# Tuning a minibinder against a Planctomycetaceae DUF4375 protein

A tryptophan is the most distinctive residue of this site on a DUF4375 domain-containing protein from Planctomycetaceae. Its broad ring shares the surface with both nonpolar and acidic side chains.

Target sequence: MTVKDQTPDERCRSRGELGLREKRTSMTQNQFQNQSGPLPGERDFDPYEGDLDAQSAWKNFGGLSLSEAYQKFLENPGTYSEDFMWMGDKAFVYYFPVLERYLLVTPVWGKENGSEWCQILGLGSAIQFQFTEQSLPELLQLTPRVLTLIAQVKESIDAYVASGHPYYSDPEIHQHVIKEWNELEQHLQQFVDL

Starting 81-residue minibinder: MTKRELRERYREFKREYFFGLFDGEEPEPIPAFSKSAVAELVEELKGNEEALERVIRFIERARGDDPDWPEFLRELLEKLR

The two are predicted to dock like this:
Amino acid sequence: MTVKDQTPDERCRSRGELGLREKRTSMTQNQFQNQSGPLPGERDFDPYEGDLDAQSAWKNFGGLSLSEAYQKFLENPGTYSEDFMWMGDKAFVYYFPVLERYLLVTPVWGKENGSEWCQILGLGSAIQFQFTEQSLPELLQLTPRVLTLIAQVKESIDAYVASGHPYYSDPEIHQHVIKEWNELEQHLQQFVDL
Amino acid sequence: MTKRELRERYREFKREYFFGLFDGEEPEPIPAFSKSAVAELVEELKGNEEALERVIRFIERARGDDPDWPEFLRELLEKLR
């Protein structure tokens, strides 16, 4: 009965209400305001010019505030995670808080538009593609912040499994998602002391 | 390896995966696509109508409900002619 009757958890796919109230304060739109510099331009999204994947990110997210980008991302996290995979370094740095909020808020039961497997699965790989030896220093400086995020994501997945989440409780899906985020964690080790 | 080179290796992997789809089994959904990889694949398959048709049907099945993939595919195929 509690799972079915709780409004915040029903919006997030009827998750239990344990611990959710403290996290709600981190979900307010005001956390985005005045936290970022100038909006990224087209060249910040597509520094090599003519990249169809980067241009898709520019088309979808260019000119959006963090709050607007977050709302856009929620419309289809699976599809829009691809834009975050391909956008240029400066755009990724600017919009990274969108991914953080999505992953740290109760995202897996929110709205799933477009793909059943998408919200957490795939984002680890998208983030991993952004971190290379050639990435800008300001992107690589996100490394400790991403490592903290990974730990929190793994805790969320464990909680969803413990609560009987219909998707992440499947052992194959659970193993695949955890493997993806473990691989990202291992990948980031090369950037920790930079 | 540069980010551009890493992205190119990823696109090439996805293209090879699509080619494997014609060995007789229905593919599993792919959680991430690359528009550049699909564009390169469609160009490479120009003149091979059977292979193009199978790729098109696969993408339409996998991404037909996405907000921007159907328009991208339509525009891409219009340019192929």

That tryptophan is target Trp86. Initially, binder helix 1 lay against it, the following loop and helix 2 met target Glu82 and Asp53, and the loop between helices 3 and 4 reached target Thr79. All structures and binding outcomes here were computed, and none was measured.

Each trial made several binder substitutions in the reference, meaning the best design so far, so no single substitution's effect was isolated.

## 1. Arg11Glu/Pro67Gly

The short version for Arg11Glu/Pro67Gly: worse predicted binding. In helix 1, Arg11 had formed salt bridges with target Asp51 and Asp53 and rested against Trp86, while loop residue Pro67 had touched target Asn76, Thr79 and Tyr80. The variant could not be placed reliably. Glutamate probably repelled the aspartates, and glycine may have loosened the loop.

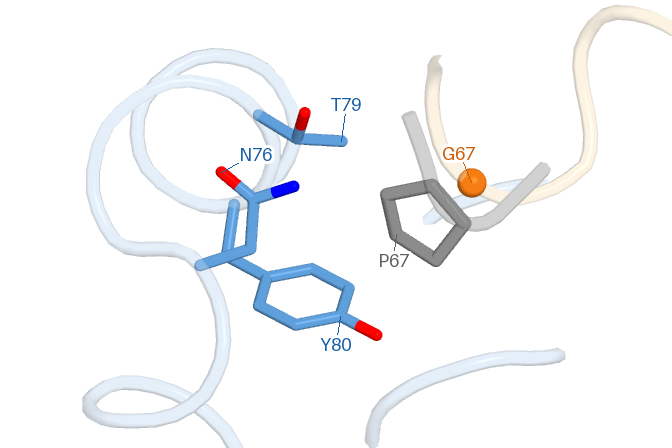
Pro67Gly near target Asn76, Thr79 and Tyr80, with the old side chain gray, the new orange and target residues blue. Each close-up shows one of several predicted models, with close polar atoms joined by dashes; the text follows the consensus of the predictions, so the two can differ.

## 2. Met1Asp/Ser36Leu

Given Met1Asp/Ser36Leu, the model expected diminished binding and found no dependable arrangement for the complex. Met1 had only grazed the target, but Ser36 in helix 2 had hydrogen-bonded to target Asp53 through backbone and side chain. Putting a bulky, nonpolar leucine beside that carboxylate was the likelier problem.

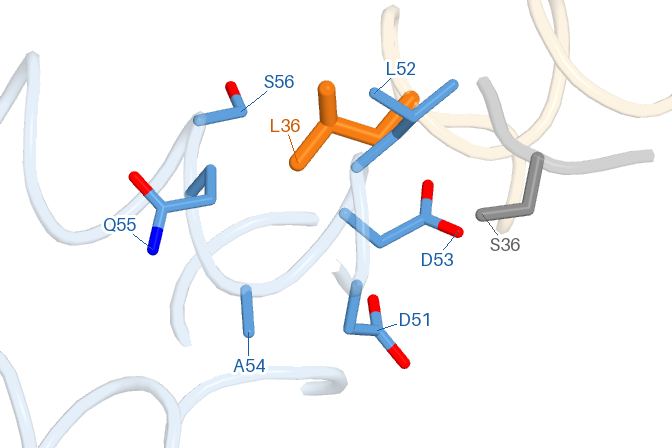
Ser36Leu, overlaid on the earlier design's pose, beside target Asp51 through Ser56.

## 3. Arg7Met/Asp66Ser

With Arg7Met/Asp66Ser, the complex was predicted to form more readily, and this became the reference. Met7 in helix 1 gave up arginine's hydrogen bonds to the backbone of target Trp86 and Met87 but stayed against Trp86, where a flexible nonpolar chain may be cheaper to bury. Ser66 kept the loop's hydrogen bond to target Thr79 and added packing there, while binder Asp65 gained a backbone hydrogen bond to target Asn76.

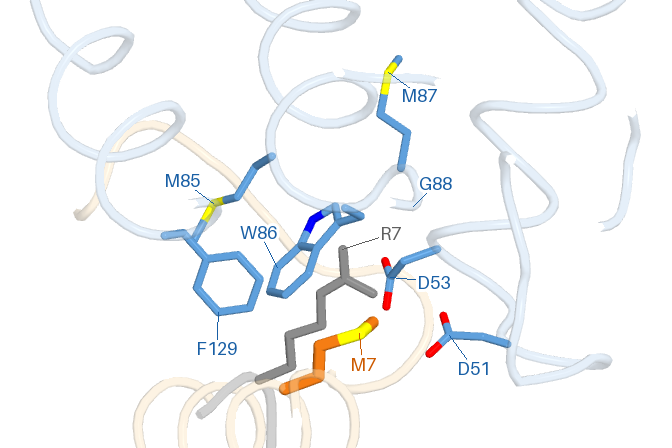
Arg7Met among target Met85, Trp86, Met87 and Phe129.

## 4. Pro31Leu/Ala62Gly

The complex bearing Pro31Leu/Ala62Gly was modelled as tighter, and both substitutions were kept. Loop residue 31 moved its contact from target Gly122 to Leu121, a plausible hydrophobic match for leucine. Gly62 in helix 3 merely brushed target Ser115, where alanine had had no stable partner. Binder Arg63 and Asp68 also settled against target Thr79, although the hydrogen bonds from binder Asp65 to target Asn76 and binder Ser66 to target Thr79 disappeared.

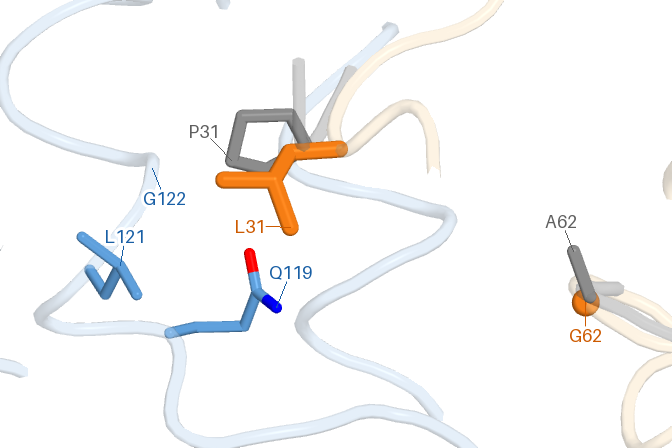
Pro31Leu/Ala62Gly with target Gln119, Leu121 and Gly122.

## 5. Thr2Ala/Arg63Leu

When Thr2Ala/Arg63Leu was introduced, predicted binding declined. Ala2 touched target Gln134 just as threonine had. In helix 3, Arg63 had leaned on target Thr79 and formed a salt bridge with Glu82, whereas leucine scarcely reached Glu82. Losing a long, positive side chain beside this acid probably mattered more.

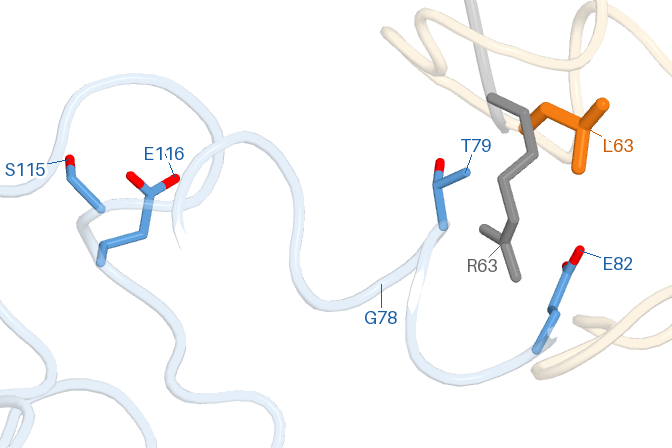
Arg63Leu near target Gly78, Thr79 and Glu82.

## 6. Arg4Gln/Met7Phe/Ser66Gln

The short version for Arg4Gln/Met7Phe/Ser66Gln: much worse predicted binding. Binder Arg4, Met7 and Ser66 had rested on target Tyr48, Trp86 and Asn76, respectively. A rigid phenyl ring may not have fitted where methionine could bend, but without a trustworthy structure for the variant, that remained a guess.

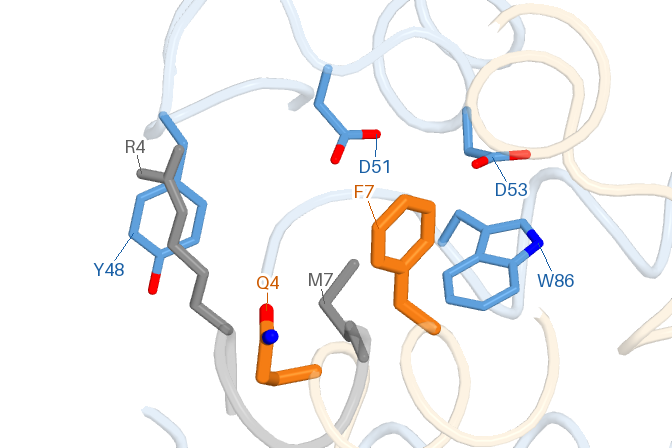
Met7Phe and Arg4Gln, overlaid on the earlier design's pose, with target Tyr48, Asp51, Asp53 and Trp86.

## 7. Ser34Pro/Asp65Tyr

Given Ser34Pro/Asp65Tyr, the model expected greatly diminished binding, and no convincing placement emerged. Just before helix 2, Ser34 had hydrogen-bonded to target Asp53 and touched Trp86. Proline lacks the hydroxyl and constrains the backbone, either of which could have hurt. Tyrosine may also have disrupted the hydrogen bond from loop residue Asp65 to target Ser115.

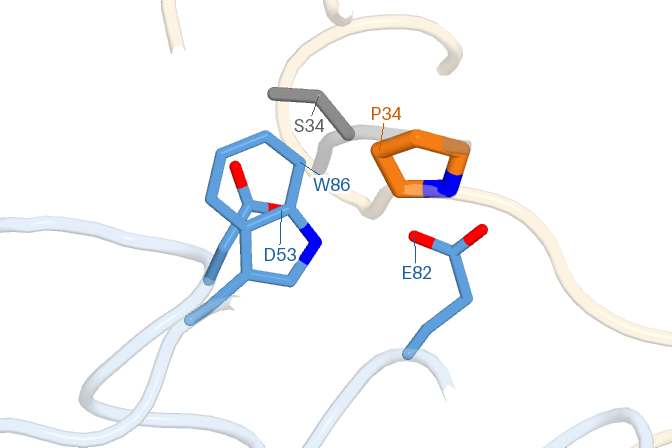
Ser34Pro with target Asp53, Glu82 and Trp86.

## 8. Leu6Lys/Glu60Leu

With Leu6Lys/Glu60Leu, the complex was expected to form more readily, and the pair was carried forward. Leu6 in helix 1 had touched target Thr132. Lysine instead lay along target Phe129 and hydrogen-bonded to the backbone of Gln128, suggesting that this spot suits a nonpolar stem with a polar tip. Position 60 in helix 3 made no lasting target contact before or after.

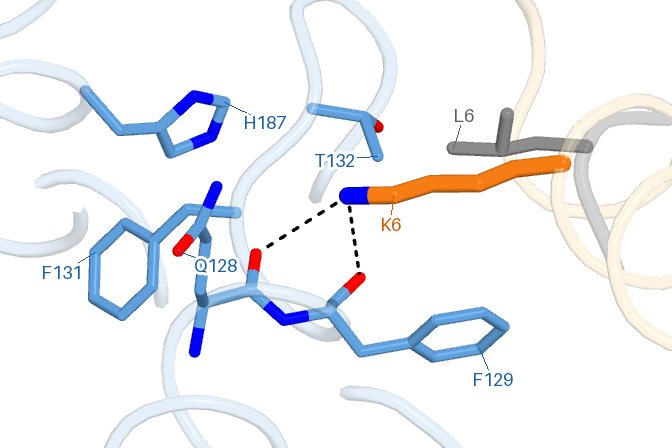
Leu6Lys beside target Gln128, Phe129 and Thr132.

## 9. Lys14Arg/Ile30Pro/Ala32Phe

The complex bearing Lys14Arg/Ile30Pro/Ala32Phe was predicted to be tighter, making this the new reference. Loop residue Ala32 had only skimmed target Glu82 and Met85. Phenylalanine spread across both, plus target Ser81, Gly122 and Ala126, apparently filling unused space. Positions 14 and 30 still had no steady partners.

Elsewhere, binder Ser34 gained a backbone hydrogen bond to target Glu82, and binder Arg63 traded its salt bridge with that glutamate for packing against target Gly78 and a hydrogen bond to its backbone.

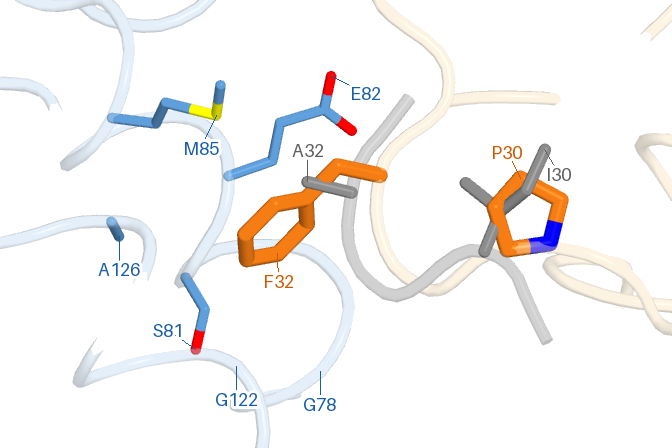
Ala32Phe and Ile30Pro with target Ser81, Glu82, Met85, Gly122 and Ala126.

## 10. Glu16Ala/Ser36Ala

When Glu16Ala/Ser36Ala was introduced, computed binding fell sharply. Position 16 in helix 1 had no stable target contact either way, but position 36 lost its backbone hydrogen bond to target Asp53. The binder shifted, and its Lys35 lost hydrogen bonds to target Asp53 and Ser56. Since small alanine, like leucine earlier, accompanied a decline, serine's hydroxyl may help organize the start of helix 2.

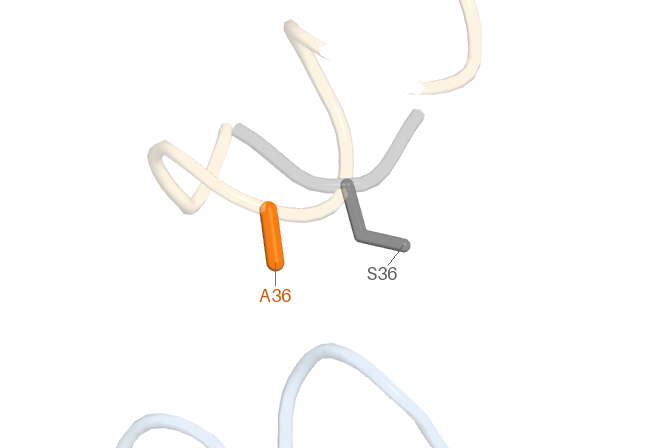
Ser36Ala, with the old binder overlaid on the new pose and no target residue near enough to draw.

## 11. Lys35Phe/Glu71Arg

The short version for Lys35Phe/Glu71Arg: about the same predicted binding, so the reference stayed. Phe35 in helix 2 kept the backbone hydrogen bond to target Asp53 and exchanged lysine's hydrogen bond to Ser56 for broader packing over Leu52, Asp53 and Ser56. In helix 4, Arg71 replaced a salt bridge to target Lys59 with a like-charge encounter. A gain and a loss may have cancelled.

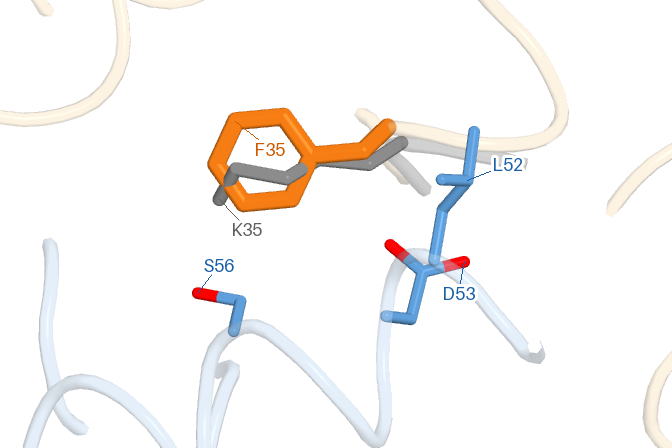
Lys35Phe with target Leu52, Asp53 and Ser56.

## 12. Met7Arg/Leu31Pro/Asn48Asp

Given Met7Arg/Leu31Pro/Asn48Asp, the model expected far weaker binding. Met7 had by now nestled among target Tyr48, Trp86 and Phe129, but in the shifted complex arginine held no steady contact. Pro31 went back from target Leu121 to Gly122, and loop position 48 of the binder remained uninvolved. Undoing earlier hydrophobic substitutions was the probable cause.

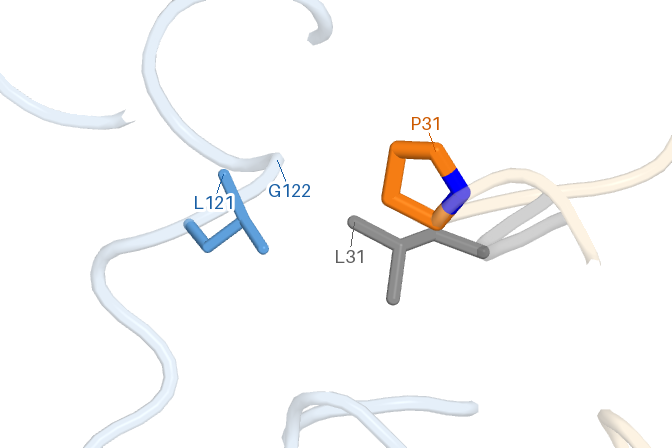
Leu31Pro beside target Leu121 and Gly122.

## 13. Tyr10Phe/Leu21Val

With Tyr10Phe/Leu21Val, both in helix 1, the complex was predicted to form less readily. Phe10 retained tyrosine's contacts with target Met85, Trp86 and Phe129, and neither residue at 21 engaged the target, so the local contacts did not explain the result. Farther away, binder Ser34 lost its backbone hydrogen bond to target Glu82, and binder Arg63 changed partners.

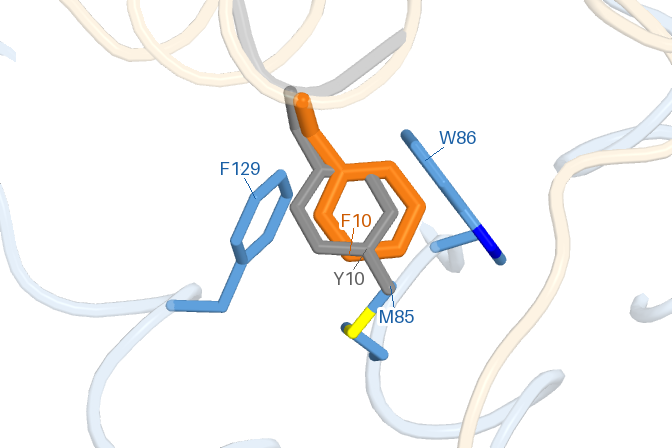
Tyr10Phe with target Met85, Trp86 and Phe129.

## 14. Phe32Tyr/Arg63Gln

The complex bearing Phe32Tyr/Arg63Gln was modelled as far looser. Tyr32 preserved the ring's packing and added a hydrogen bond to the backbone of target Gly122. Gln63 lost arginine's hold on target Gly78 and only grazed Thr79 and Glu82. As with leucine in trial 5, lost reach and charge could be responsible, though accommodating the new hydroxyl might also have carried a cost.

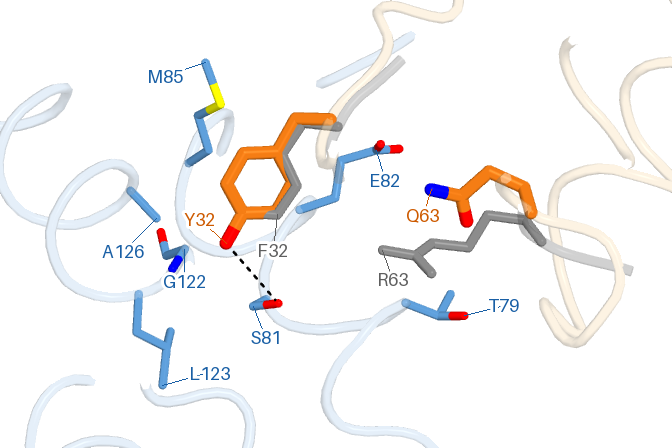
Phe32Tyr/Arg63Gln among target Thr79, Glu82, Met85 and Gly122.

## 15. Lys6Leu/Ser66Asp

When Lys6Leu/Ser66Asp was introduced, predicted binding declined. Leu6 still touched target Phe129 but could not hydrogen-bond to the Gln128 backbone, consistent with lysine's tip being useful. Asp66 kept serine's contacts with target Thr79, yet binder Arg63 let go of target Gly78 and Thr79, perhaps drawn away by the new negative charge.

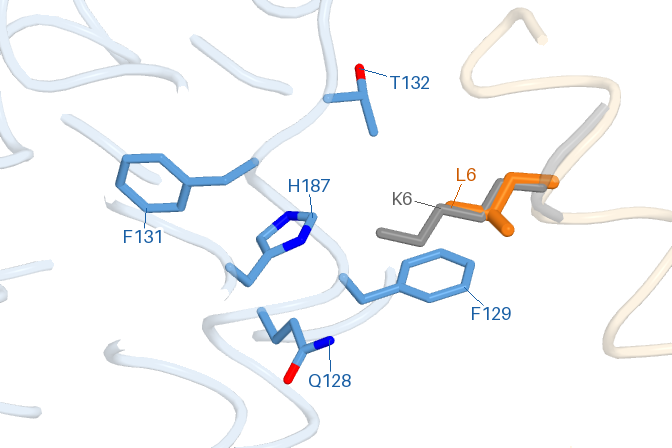
Lys6Leu near target Gln128, Phe129 and Thr132.

## 16. Lys3Met/Met7Phe

The short version for Lys3Met/Met7Phe: much weaker predicted binding. In helix 1, Lys3's salt bridge to target Asp89 and hydrogen bond to Gln130 gave way to methionine packing against target Tyr48, Trp86 and Met87. Phe7 made only glancing contact with target Asp51 and Trp86. The binder moved, pulling its Arg11 off target Asp51, Asp53 and Trp86. Phenylalanine at 7 again looked a poor fit, though the missing lysine may have contributed.

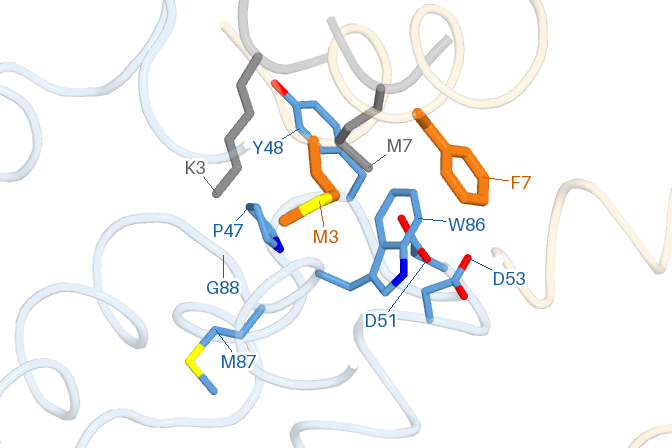
Lys3Met/Met7Phe, with the old binder overlaid on the new pose, near target Tyr48, Asp51, Trp86 and Met87.

## 17. Ser34Tyr/Phe72Ile

Given Ser34Tyr/Phe72Ile, the model expected severely diminished binding. Tyr34 still touched target Trp86 but lost serine's hydrogen bonds to Asp53 and Glu82, while Ile72 in helix 4 lost phenylalanine's contact with target Leu52. The binder slid, separating its Lys3 from target Asp89 and Gln130. Together with the proline trial, this suggested that position 34 suits a small hydrogen-bonding residue.

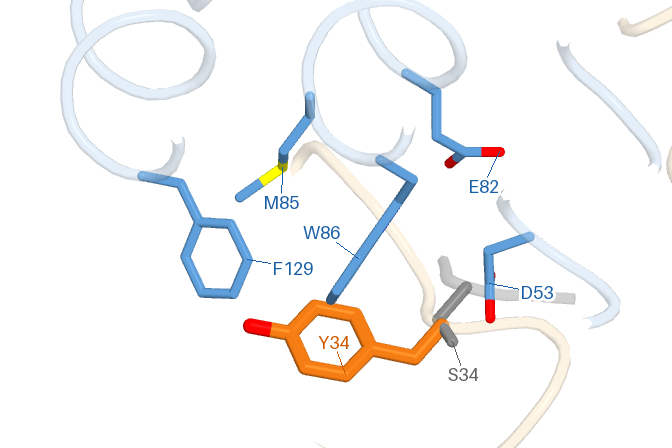
Ser34Tyr among target Asp53, Glu82 and Trp86.

## The resulting design

The best design came from trial 9 and was predicted to bind far better than the start, with a confidently modelled interface. It carried Leu6Lys/Arg7Met/Lys14Arg/Ile30Pro/Pro31Leu/Ala32Phe/Glu60Leu/Ala62Gly/Asp66Ser.

Final sequence: MTKREKMERYREFRREYFFGLFDGEEPEPPLFFSKSAVAELVEELKGNEEALERVIRFILRGRGDSPDWPEFLRELLEKLR

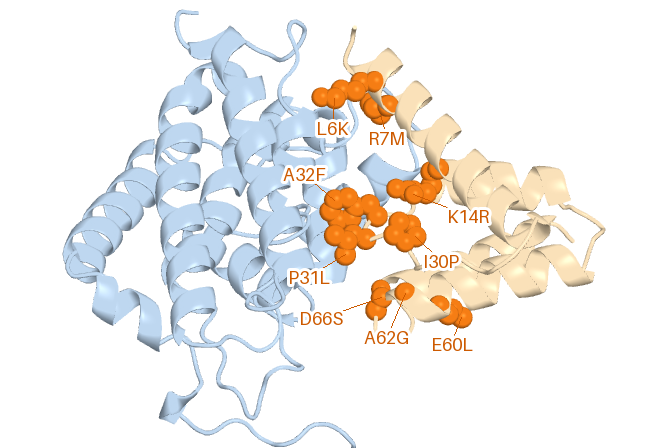
The whole final complex, with the target pale blue, the binder pale orange and side chains that differ from the start as orange spheres.

## What this target wants

Because substitutions came in groups, these preferences are inferences. On helix 1, the predictions favored flexible, nonpolar Met7 and aromatic Tyr10 against target Trp86 and Phe129. Long, positive side chains flanked them: Lys3 for target Asp89, Lys6 for the backbone of target Gln128, and Arg11 for target Asp51 and Asp53.

In the following loop, they favored hydrophobic Leu31 against target Leu121 and Phe32 over the patch around target Met85, then small, polar serines at 34 and 36 beside target Asp53. In helix 3, they favored Arg63 reaching target Gly78 and Thr79.

The predictions argued against phenylalanine or arginine at binder position 7, an acid at 11, replacing either serine, and shorter neutral residues at 63.